# Substitutions in an antibody Fv directed at a DUF5615 family PIN-like protein

The target was a DUF5615 family PIN-like protein: MRLFIDEHYPLEIARELRERDHDVASAIERDDLASSDDSFIFDRLQAERRAIMTNNHRDWRPLCADAIQAGEDHYGLILTADRTLARTRSNIRRFVELLDALFAANPAEDALVNHERWLP

The starting Fv, numbered sequentially along each chain, was: VH: EVQLVESGGALVQPGRSLRLSCAASGFTFGNPSSHWVRQAPGKGLEWVSGINYDGSNTGYADSVKGRFTISRDNAKNSLYLQVNSLRAEDTALYYCVKVLLGDPGDPYFQNLFAYWGQGTLVTVSS VL: DIVMTQFPLSLPVTPGEPASISCRSSQSLDEDDDYGSLDWYLQKPGQSPQLLIYLDSHRVSGVPDRFSGSGSGTDFTLKISRVEAEDVGVYYCMQDDEPPTFGQGTRLEIK

Here is the predicted structure of the unmutated complex.
Amino acid sequence: MRLFIDEHYPLEIARELRERDHDVASAIERDDLASSDDSFIFDRLQAERRAIMTNNHRDWRPLCADAIQAGEDHYGLILTADRTLARTRSNIRRFVELLDALFAANPAEDALVNHERWLP
Amino acid sequence: EVQLVESGGALVQPGRSLRLSCAASGFTFGNPSSHWVRQAPGKGLEWVSGINYDGSNTGYADSVKGRFTISRDNAKNSLYLQVNSLRAEDTALYYCVKVLLGDPGDPYFQNLFAYWGQGTLVTVSS
Amino acid sequence: DIVMTQFPLSLPVTPGEPASISCRSSQSLDEDDDYGSLDWYLQKPGQSPQLLIYLDSHRVSGVPDRFSGSGSGTDFTLKISRVEAEDVGVYYCMQDDEPPTFGQGTRLEIK
Repeated sequence: MRLFIDEHYPLEIARELRERDHDVASAIERDDLASSDDSFIFDRLQAERRAIMTNNHRDWRPLCADAIQAGEDHYGLILTADRTLARTRSNIRRFVELLDALFAANPAEDALVNHERWLP
Repeated sequence: EVQLVESGGALVQPGRSLRLSCAASGFTFGNPSSHWVRQAPGKGLEWVSGINYDGSNTGYADSVKGRFTISRDNAKNSLYLQVNSLRAEDTALYYCVKVLLGDPGDPYFQNLFAYWGQGTLVTVSS
Repeated sequence: DIVMTQFPLSLPVTPGEPASISCRSSQSLDEDDDYGSLDWYLQKPGQSPQLLIYLDSHRVSGVPDRFSGSGSGTDFTLKISRVEAEDVGVYYCMQDDEPPTFGQGTRLEIK
């Protein structure tokens, strides 16, 4: 599994996951994606074969749905909500532990193809 | 092309049990979250039960909790609903349903019911 | 459970004219975390339901653009800008926040 974390999560989550040898990119670190719309970002992340973590299901679920209906794949959508897993600094460890376990259970690059997963 | 085919509906007396089945084919990847939705004659739609991709998370409408059990067999691409202690109000056409976006992980939540079978009729009558 | 109430229950329409179907939830669907959303289904005569619109206003691929969804909070609307004969059937709204619940349906008919 290869992961992309959107800009609304603490950067430390991606950094700690990389220290554990996971392939994780963060929007915060991706200047090449800055100021791009979600459709462009989505297409680029498909080319990179990355699952996408976001709390913005309203913008990202339609992109995944359109891909599936066009007979194309997406490499996974991981969703979080603040009421159950807030994107605060106090939760960085909890995010890292949940995602570390998700990586361990899903080592294949295509493990989350066409899947949505809600954390926790 | 996605296809869902239900079976196992019958005319039965109150208190009896049935096992409904759904055979699925044509999905490209994954084992999408799967659901049962029913429609009583001349009535609207009612969500009955759902199950996530590996069966680790299940959900039930309050009207069927304790009587109905959802299960899946991914090796056979099959979904099941064991319907026990049937009542007159369980009379309905039971649809097998799968979500568009693979598996949201929680069958109570975020369901895009994109793929529907033809339904299997359960009639509960004395 | 969230109760979904549809208006009208029966909607006779002249072909080529607009139609509007309302759906009201017993509680707001856009609370702080905004998990709830509204979907629209059409059940044509003798057929299984089909998903038309999800996330309040997003059309499923292949659904004509004469269908539009709008609304927020407790009040949602499906509009058909020009009704065609193939649009007849029963329209259901559904909310997808724990557990899924459907409206009672609106029967659209050609008069």

All structures and binding outcomes described here were computed, not measured.

## Step 1

Model output for heavy-chain Gln110Lys indicated improved binding to the target. In CDR-H3, the glutamine had hydrogen-bonded to target His57 and Arg61 and packed against Arg61 and Trp118. Lysine kept only the backbone bond to Arg61 and the packing on Trp118. Elsewhere, heavy-chain Leu100 gained contact with target Ile68, and light-chain Gly36 lost its backbone bond to target Arg58. These contacts did not readily explain the gain. The variant became the parent.

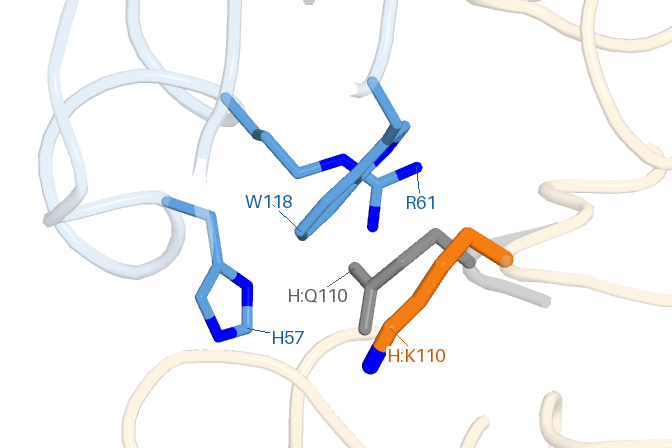
Heavy-chain Gln110Lys beside target His57, Arg61 and Trp118, with the old side chain gray, the new one orange and target residues blue. Throughout, dashed lines are the polar contacts of just the one model drawn; the text counts only contacts that most of the models share.

## Step 2

The heavy-chain Thr28Gln + Gly102Val + light-chain Tyr35Gln variant showed much poorer predicted binding than the parent and could not be placed reliably on the target. In the parent, heavy-chain Gly102 of CDR-H3 had paired backbone to backbone with Glu116, in a target strand. Light-chain Tyr35 had packed against target Arg83 and Thr84, whereas heavy-chain Thr28 was peripheral. A branched valine may have obstructed the strand pairing, although loss of the aromatic ring could also have contributed.

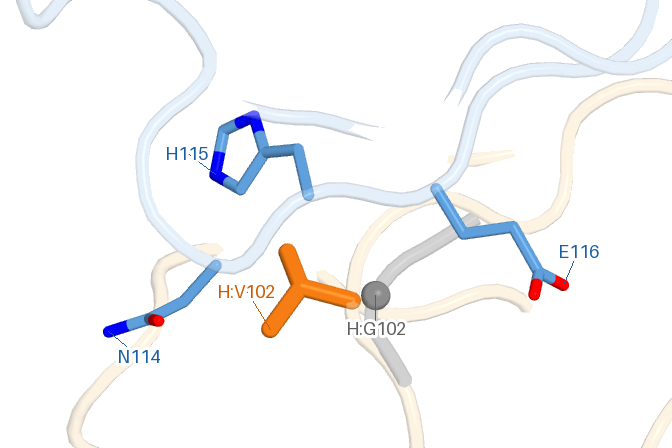
Heavy-chain Gly102Val with target Asn114, His115 and Glu116.

## Step 3

Predicted binding, given heavy-chain Gly102Tyr + Asp103Ile + light-chain Asp34Pro, dropped sharply, and no dependable pose emerged. Heavy-chain Gly102 had bonded to the target Glu116 backbone, with its neighbor Asp103 grazing the same strand. Light-chain Asp34 had rested against target Ala81. Crowding at the strand or a proline-imposed change in CDR-L1 shape was plausible, but the effects could not be separated.

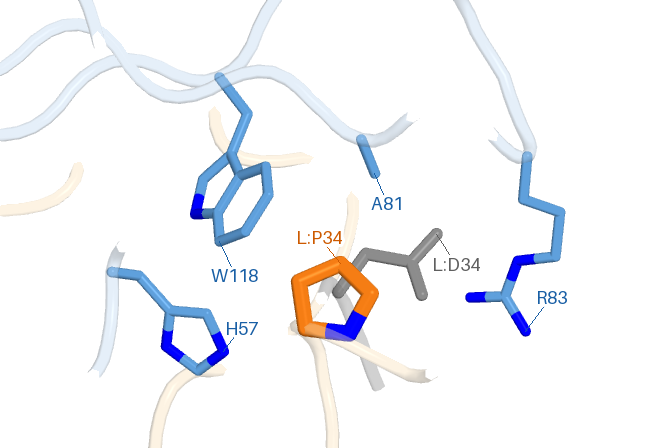
Light-chain Asp34Pro with target His57, Ala81, Arg83 and Trp118.

## Step 4

Model output for heavy-chain Gly30Asn + light-chain Asp32Trp + Leu55Phe indicated impaired binding. Heavy-chain Asn30 gained a backbone hydrogen bond to target His115, and light-chain Trp32 reached target Arg83. Light-chain Phe55 kept the leucine's packing on target Arg58 and Pro62, adding contact with Arg61 and a backbone bond to Arg58. Heavy-chain Leu100 exchanged target Ile68 for Gln69. The contacts, mostly gains, offered no clear reason for the decline.

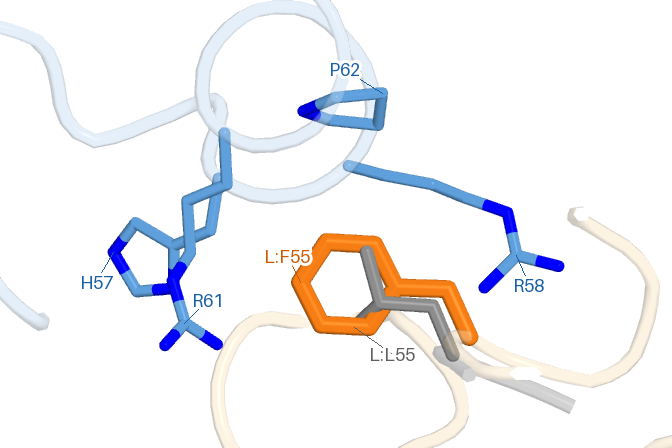
Light-chain Leu55Phe with target His57, Arg58, Arg61 and Pro62.

## Step 5

The heavy-chain Phe29Tyr + Gly105Asp + light-chain Asp33Asn variant showed better predicted binding and became the parent. Heavy-chain Asp105 formed a salt bridge with target Arg117, where glycine had made no lasting contact. Light-chain Asn33 lost a backbone bond to target His57 but removed a negative charge near target Asp82. Heavy-chain Tyr29 stayed against target Asn114 while leaving Ile68, and heavy-chain Asp103 gained a hydrogen bond to the target Trp118 backbone. Better charge complementarity was a likely explanation, though no substitution was tested alone.

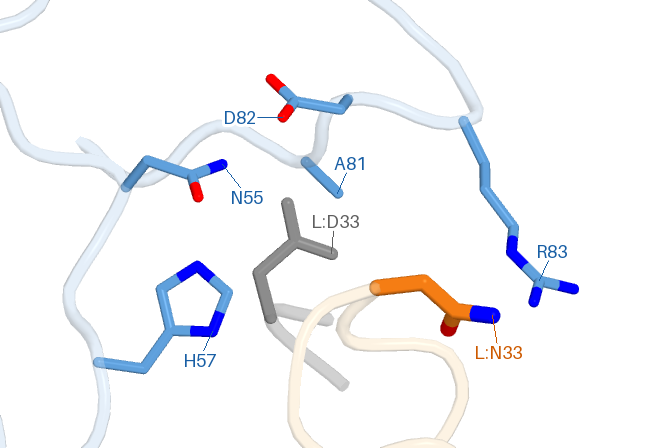
Light-chain Asp33Asn with target Asn55, His57, Ala81, Asp82 and Arg83.

## Step 6

Modelled binding, given heavy-chain Lys110Thr + light-chain Asp34Ser, fell far below that of the parent. Threonine retained the lysine's backbone bond to target Arg61 and packing on Trp118. Serine settled against target Ala81 and Trp118, which the aspartate had only brushed. Heavy-chain Pro104 lost contact with target His115, but such small changes did not account for so large a decline.

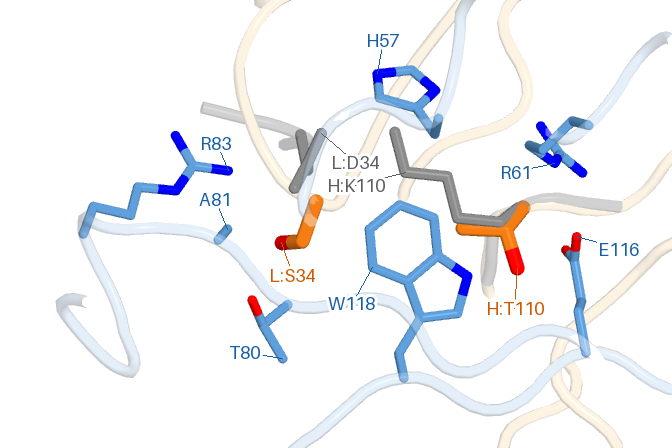
Light-chain Asp34Ser and heavy-chain Lys110Thr with target residues including His57, Arg61, Ala81 and Trp118.

## Step 7

Model output for heavy-chain Gly102Arg + light-chain Asp96Trp indicated severely impaired binding, with no trustworthy arrangement of the complex. The glycine had made a backbone hydrogen bond to target Glu116, while the CDR-L3 aspartate had lain at the fringe of target Arg61. Both substitutions added bulk and made the binder more positive near that arginine, so crowding and repulsion were both possible causes.

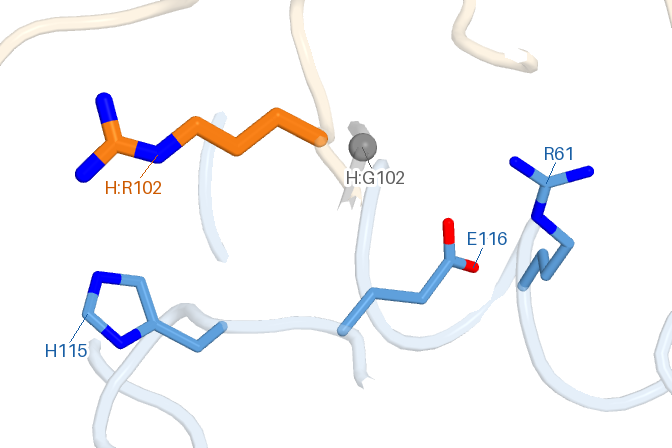
Heavy-chain Gly102Arg with target Arg61, His115 and Glu116.

## Step 8

The heavy-chain Tyr29Arg + Leu101Trp + light-chain Tyr54Val variant showed far poorer computed binding, in a shifted pose. Heavy-chain Leu101 had fitted against target Arg61, Cys64, Ala65 and Glu116. Tryptophan left Arg61 and Ala65 and extended to Ile68, His74, Asn114 and His115. Heavy-chain Arg29 traded packing on target Asn114 for a salt bridge with Asp73. Light-chain Val54 no longer reached target Pro62, and heavy-chain Leu100 lost target Ala65, Ile68 and Gln69. The new contacts apparently failed to compensate for disrupted packing along the target helix.

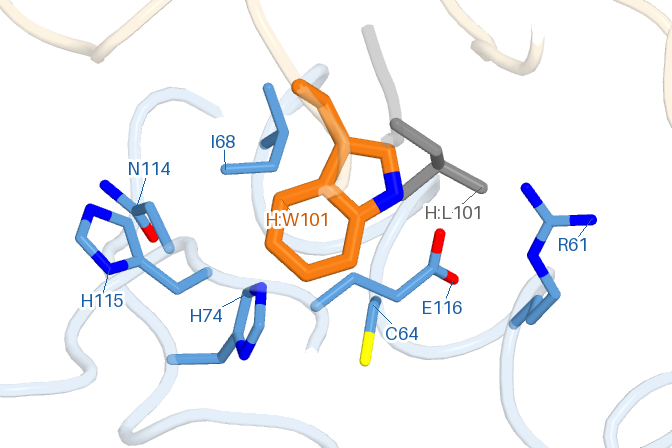
Heavy-chain Leu101Trp with target Arg61, Cys64, Ile68, His74, Asn114, His115 and Glu116.

## Step 9

Predicted binding, given heavy-chain Tyr108Phe + light-chain Glu31Asp, stayed about level. Neither aromatic residue at heavy-chain position 108 engaged the target consistently. The shorter CDR-L1 acid exchanged packing on target Arg58 for packing and a salt bridge with Arg83, and light-chain Ser61 gained a backbone bond to target Gln69. The cost of desolvating these polar groups may have offset their new interactions. The parent was retained.

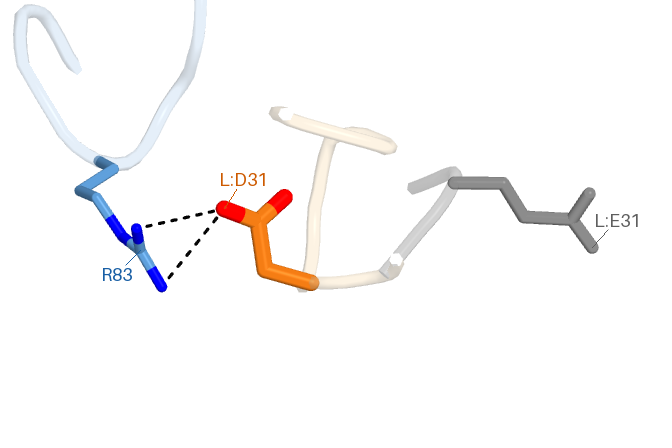
Light-chain Glu31Asp with target Arg83, the old binder superposed on the new pose.

## Step 10

Model output for light-chain Tyr54Trp + Asp56Gln indicated essentially unaltered binding. The larger framework ring extended its packing from target Pro62 to include Arg61 and Ala65, while the CDR-L2 glutamine gave up the aspartate's salt bridge with target Arg58. The gain and loss may have cancelled, or both may have mattered little. Neither substitution was carried forward.

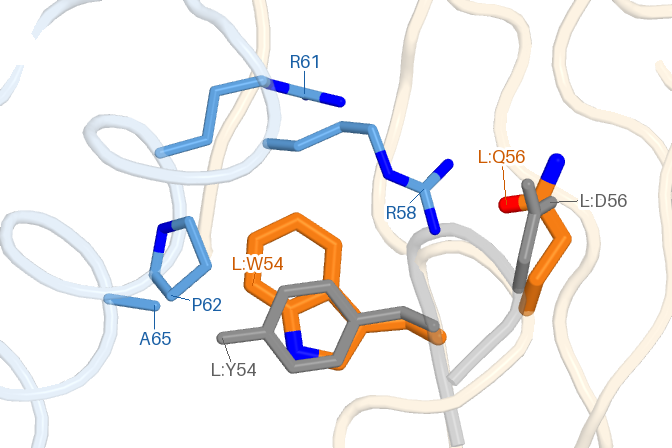
Light-chain Tyr54Trp + Asp56Gln with target Arg58, Arg61, Pro62 and Ala65.

## Step 11

The heavy-chain Gly102Leu + Phe109Tyr variant showed much poorer predicted binding. Leucine lacked the glycine's backbone bond to target Glu116, and tyrosine lacked the phenylalanine's packing on target Trp118. Heavy-chain Asp103 also disengaged from that tryptophan, and heavy-chain Leu101 from target Arg61. Together with the valine, tyrosine and arginine variants, this suggested little room for a side chain at heavy-chain position 102, although each had carried other substitutions.

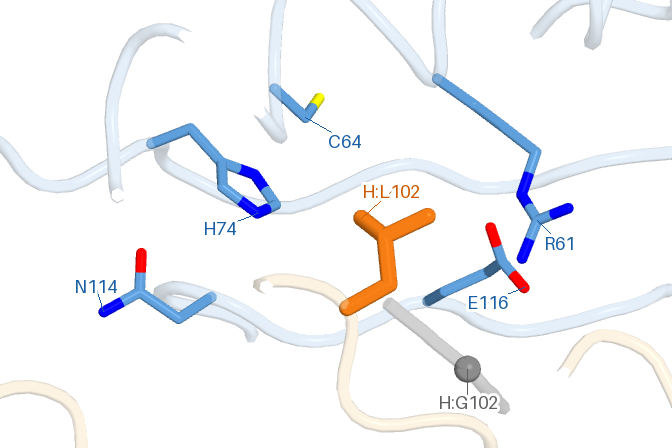
Heavy-chain Gly102Leu with target Arg61, Cys64, His74, Asn114 and Glu116, the old binder superposed on the new pose.

## Step 12

Computed binding, given heavy-chain Asp103Leu + light-chain Asn33Asp + Asp34Gly, dropped. Heavy-chain Asp103 had packed on target Trp118 and bonded to its backbone. Leucine instead paired with the target Asn114 backbone and lay against Asn114 and His115, while heavy-chain Gly102 lost its bond to target Glu116. This suggested that CDR-H3 had slipped along the strand. Light-chain Asp33 also restored an acid near target Asp82, and light-chain Gly34 made no persistent contact.

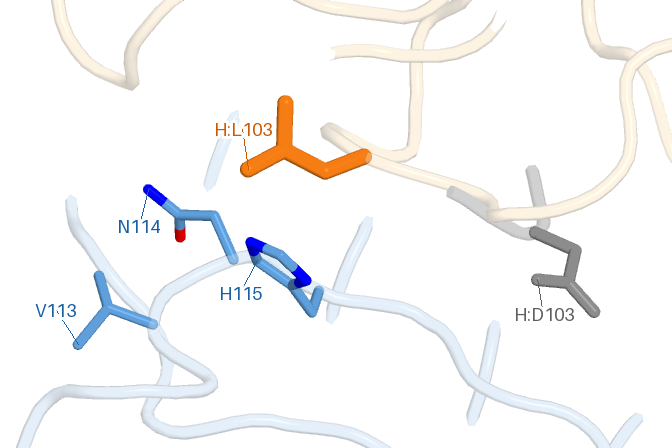
Heavy-chain Asp103Leu with target Val113, Asn114 and His115, the old binder superposed on the new pose.

## Step 13

Model output for heavy-chain Pro104Arg + light-chain Val60Phe indicated greatly improved binding, and the variant became the parent. Proline had simply rested on target His115 and Glu116. Arginine hydrogen-bonded to target Asn106 and the Ala111 backbone, packed along Leu112 and His115, and paired backbone to backbone with Glu116, as heavy-chain Gly102 now did too. Replacing proline frees a backbone NH, which probably favored this pairing. Heavy-chain Tyr53 also gained contact with target His115. In CDR-L2, phenylalanine packed against target Gln69, which valine had scarcely reached, so either substitution could have contributed.

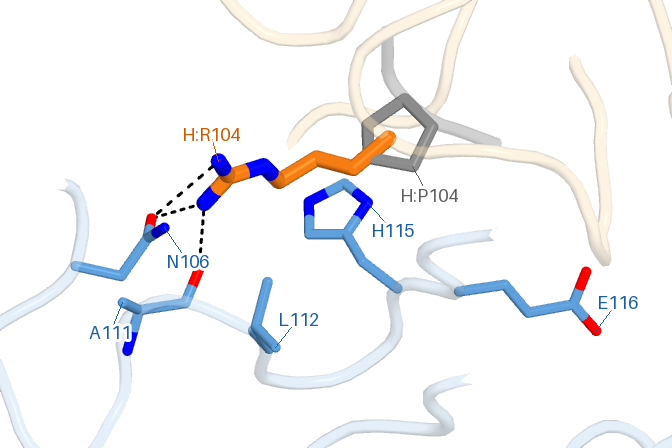
Heavy-chain Pro104Arg with target Asn106, Ala111, Leu112, His115 and Glu116.

## Step 14

The heavy-chain Arg104Asn + Lys110Gln variant showed far poorer modelled binding than the parent. Asparagine kept the backbone pairing with target Glu116 and hydrogen-bonded to His115, but fell short of Asn106, Ala111 and Leu112. Heavy-chain Gly102 lost its own pairing with the strand. Glutamine recovered a hydrogen bond to target Arg61, yet had already fared worse than lysine in step 1. Both the shorter reach at position 104 and the reversion at 110 may therefore have been costly.

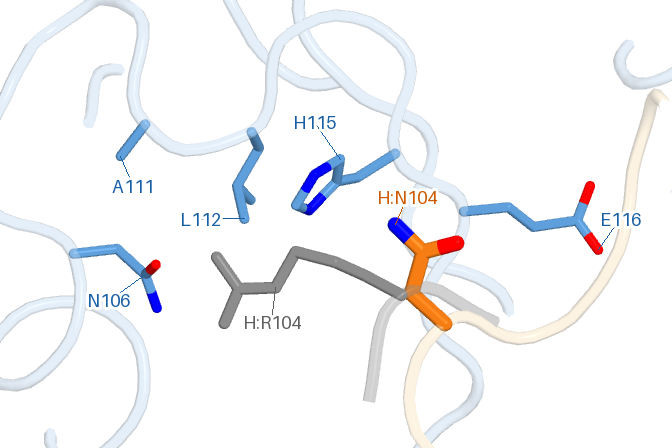
Heavy-chain Arg104Asn with target Asn106, Ala111, Leu112, His115 and Glu116.

## Step 15

Predicted binding, given light-chain Gly36Ile, stayed roughly level. The CDR-L1 glycine had made no stable contact, and isoleucine only grazed target Arg58. Light-chain Leu55 gained packing on that arginine, while heavy-chain Gly102 lost its backbone pairing with target Glu116. This peripheral site appeared to tolerate bulk without benefiting from it, and the parent was kept.

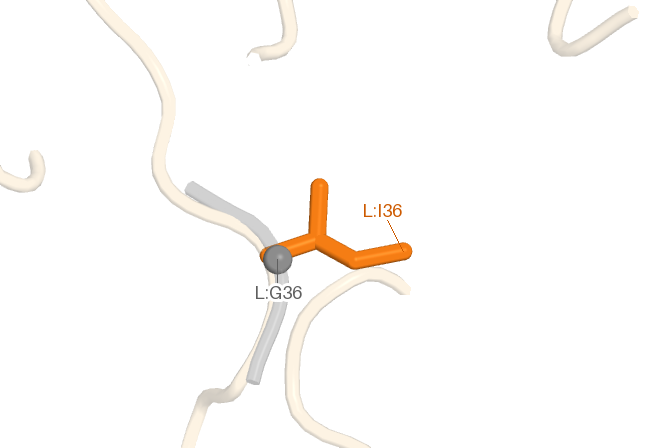
Light-chain Gly36Ile, with no target residue near enough to be drawn.

## Final design and target preferences

The best design came from step 13: VH: EVQLVESGGALVQPGRSLRLSCAASGFTYGNPSSHWVRQAPGKGLEWVSGINYDGSNTGYADSVKGRFTISRDNAKNSLYLQVNSLRAEDTALYYCVKVLLGDRDDPYFKNLFAYWGQGTLVTVSS VL: DIVMTQFPLSLPVTPGEPASISCRSSQSLDEDNDYGSLDWYLQKPGQSPQLLIYLDSHRFSGVPDRFSGSGSGTDFTLKISRVEAEDVGVYYCMQDDEPPTFGQGTRLEIK

It carried heavy-chain Phe29Tyr + Pro104Arg + Gly105Asp + Gln110Lys and light-chain Asp33Asn + Val60Phe. It was predicted to bind far better than the starting Fv, through a confidently modelled interface.

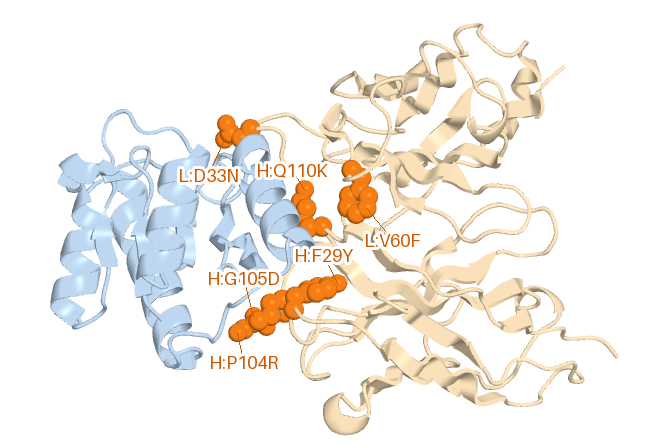
The final complex, with the target pale blue, the binder pale orange and side chains that differ from the start as orange spheres.

The predictions favored an interface carried by heavy-chain CDR-H3, although most positions were tested only in combination. In that loop, aliphatic Leu100 and Leu101 covered the target helix from Arg61 to Gln69. Gly102 and Arg104 paired with the backbone of target Glu116, and the long arginine side chain reached the adjoining target loop. Acidic Asp103 and Asp105 complemented target Arg117, while Phe109 and Lys110 packed on target Trp118.

The light chain supplied Tyr54, Leu55 and His58 around target Pro62, aromatic Phe60 at target Gln69, acidic Asp34 and Asp56 at target Arg58, and neutral Asn33 beside target Asp82.

The predictions disfavored variants with a side chain at heavy-chain position 102, tryptophan at 101, a hydrophobic residue at 103, a shorter residue at 104, or glutamine or threonine at 110. Overall, they favored intact helix packing, backbone pairing with the target strand and matched charges over simply adding bulk or contacts.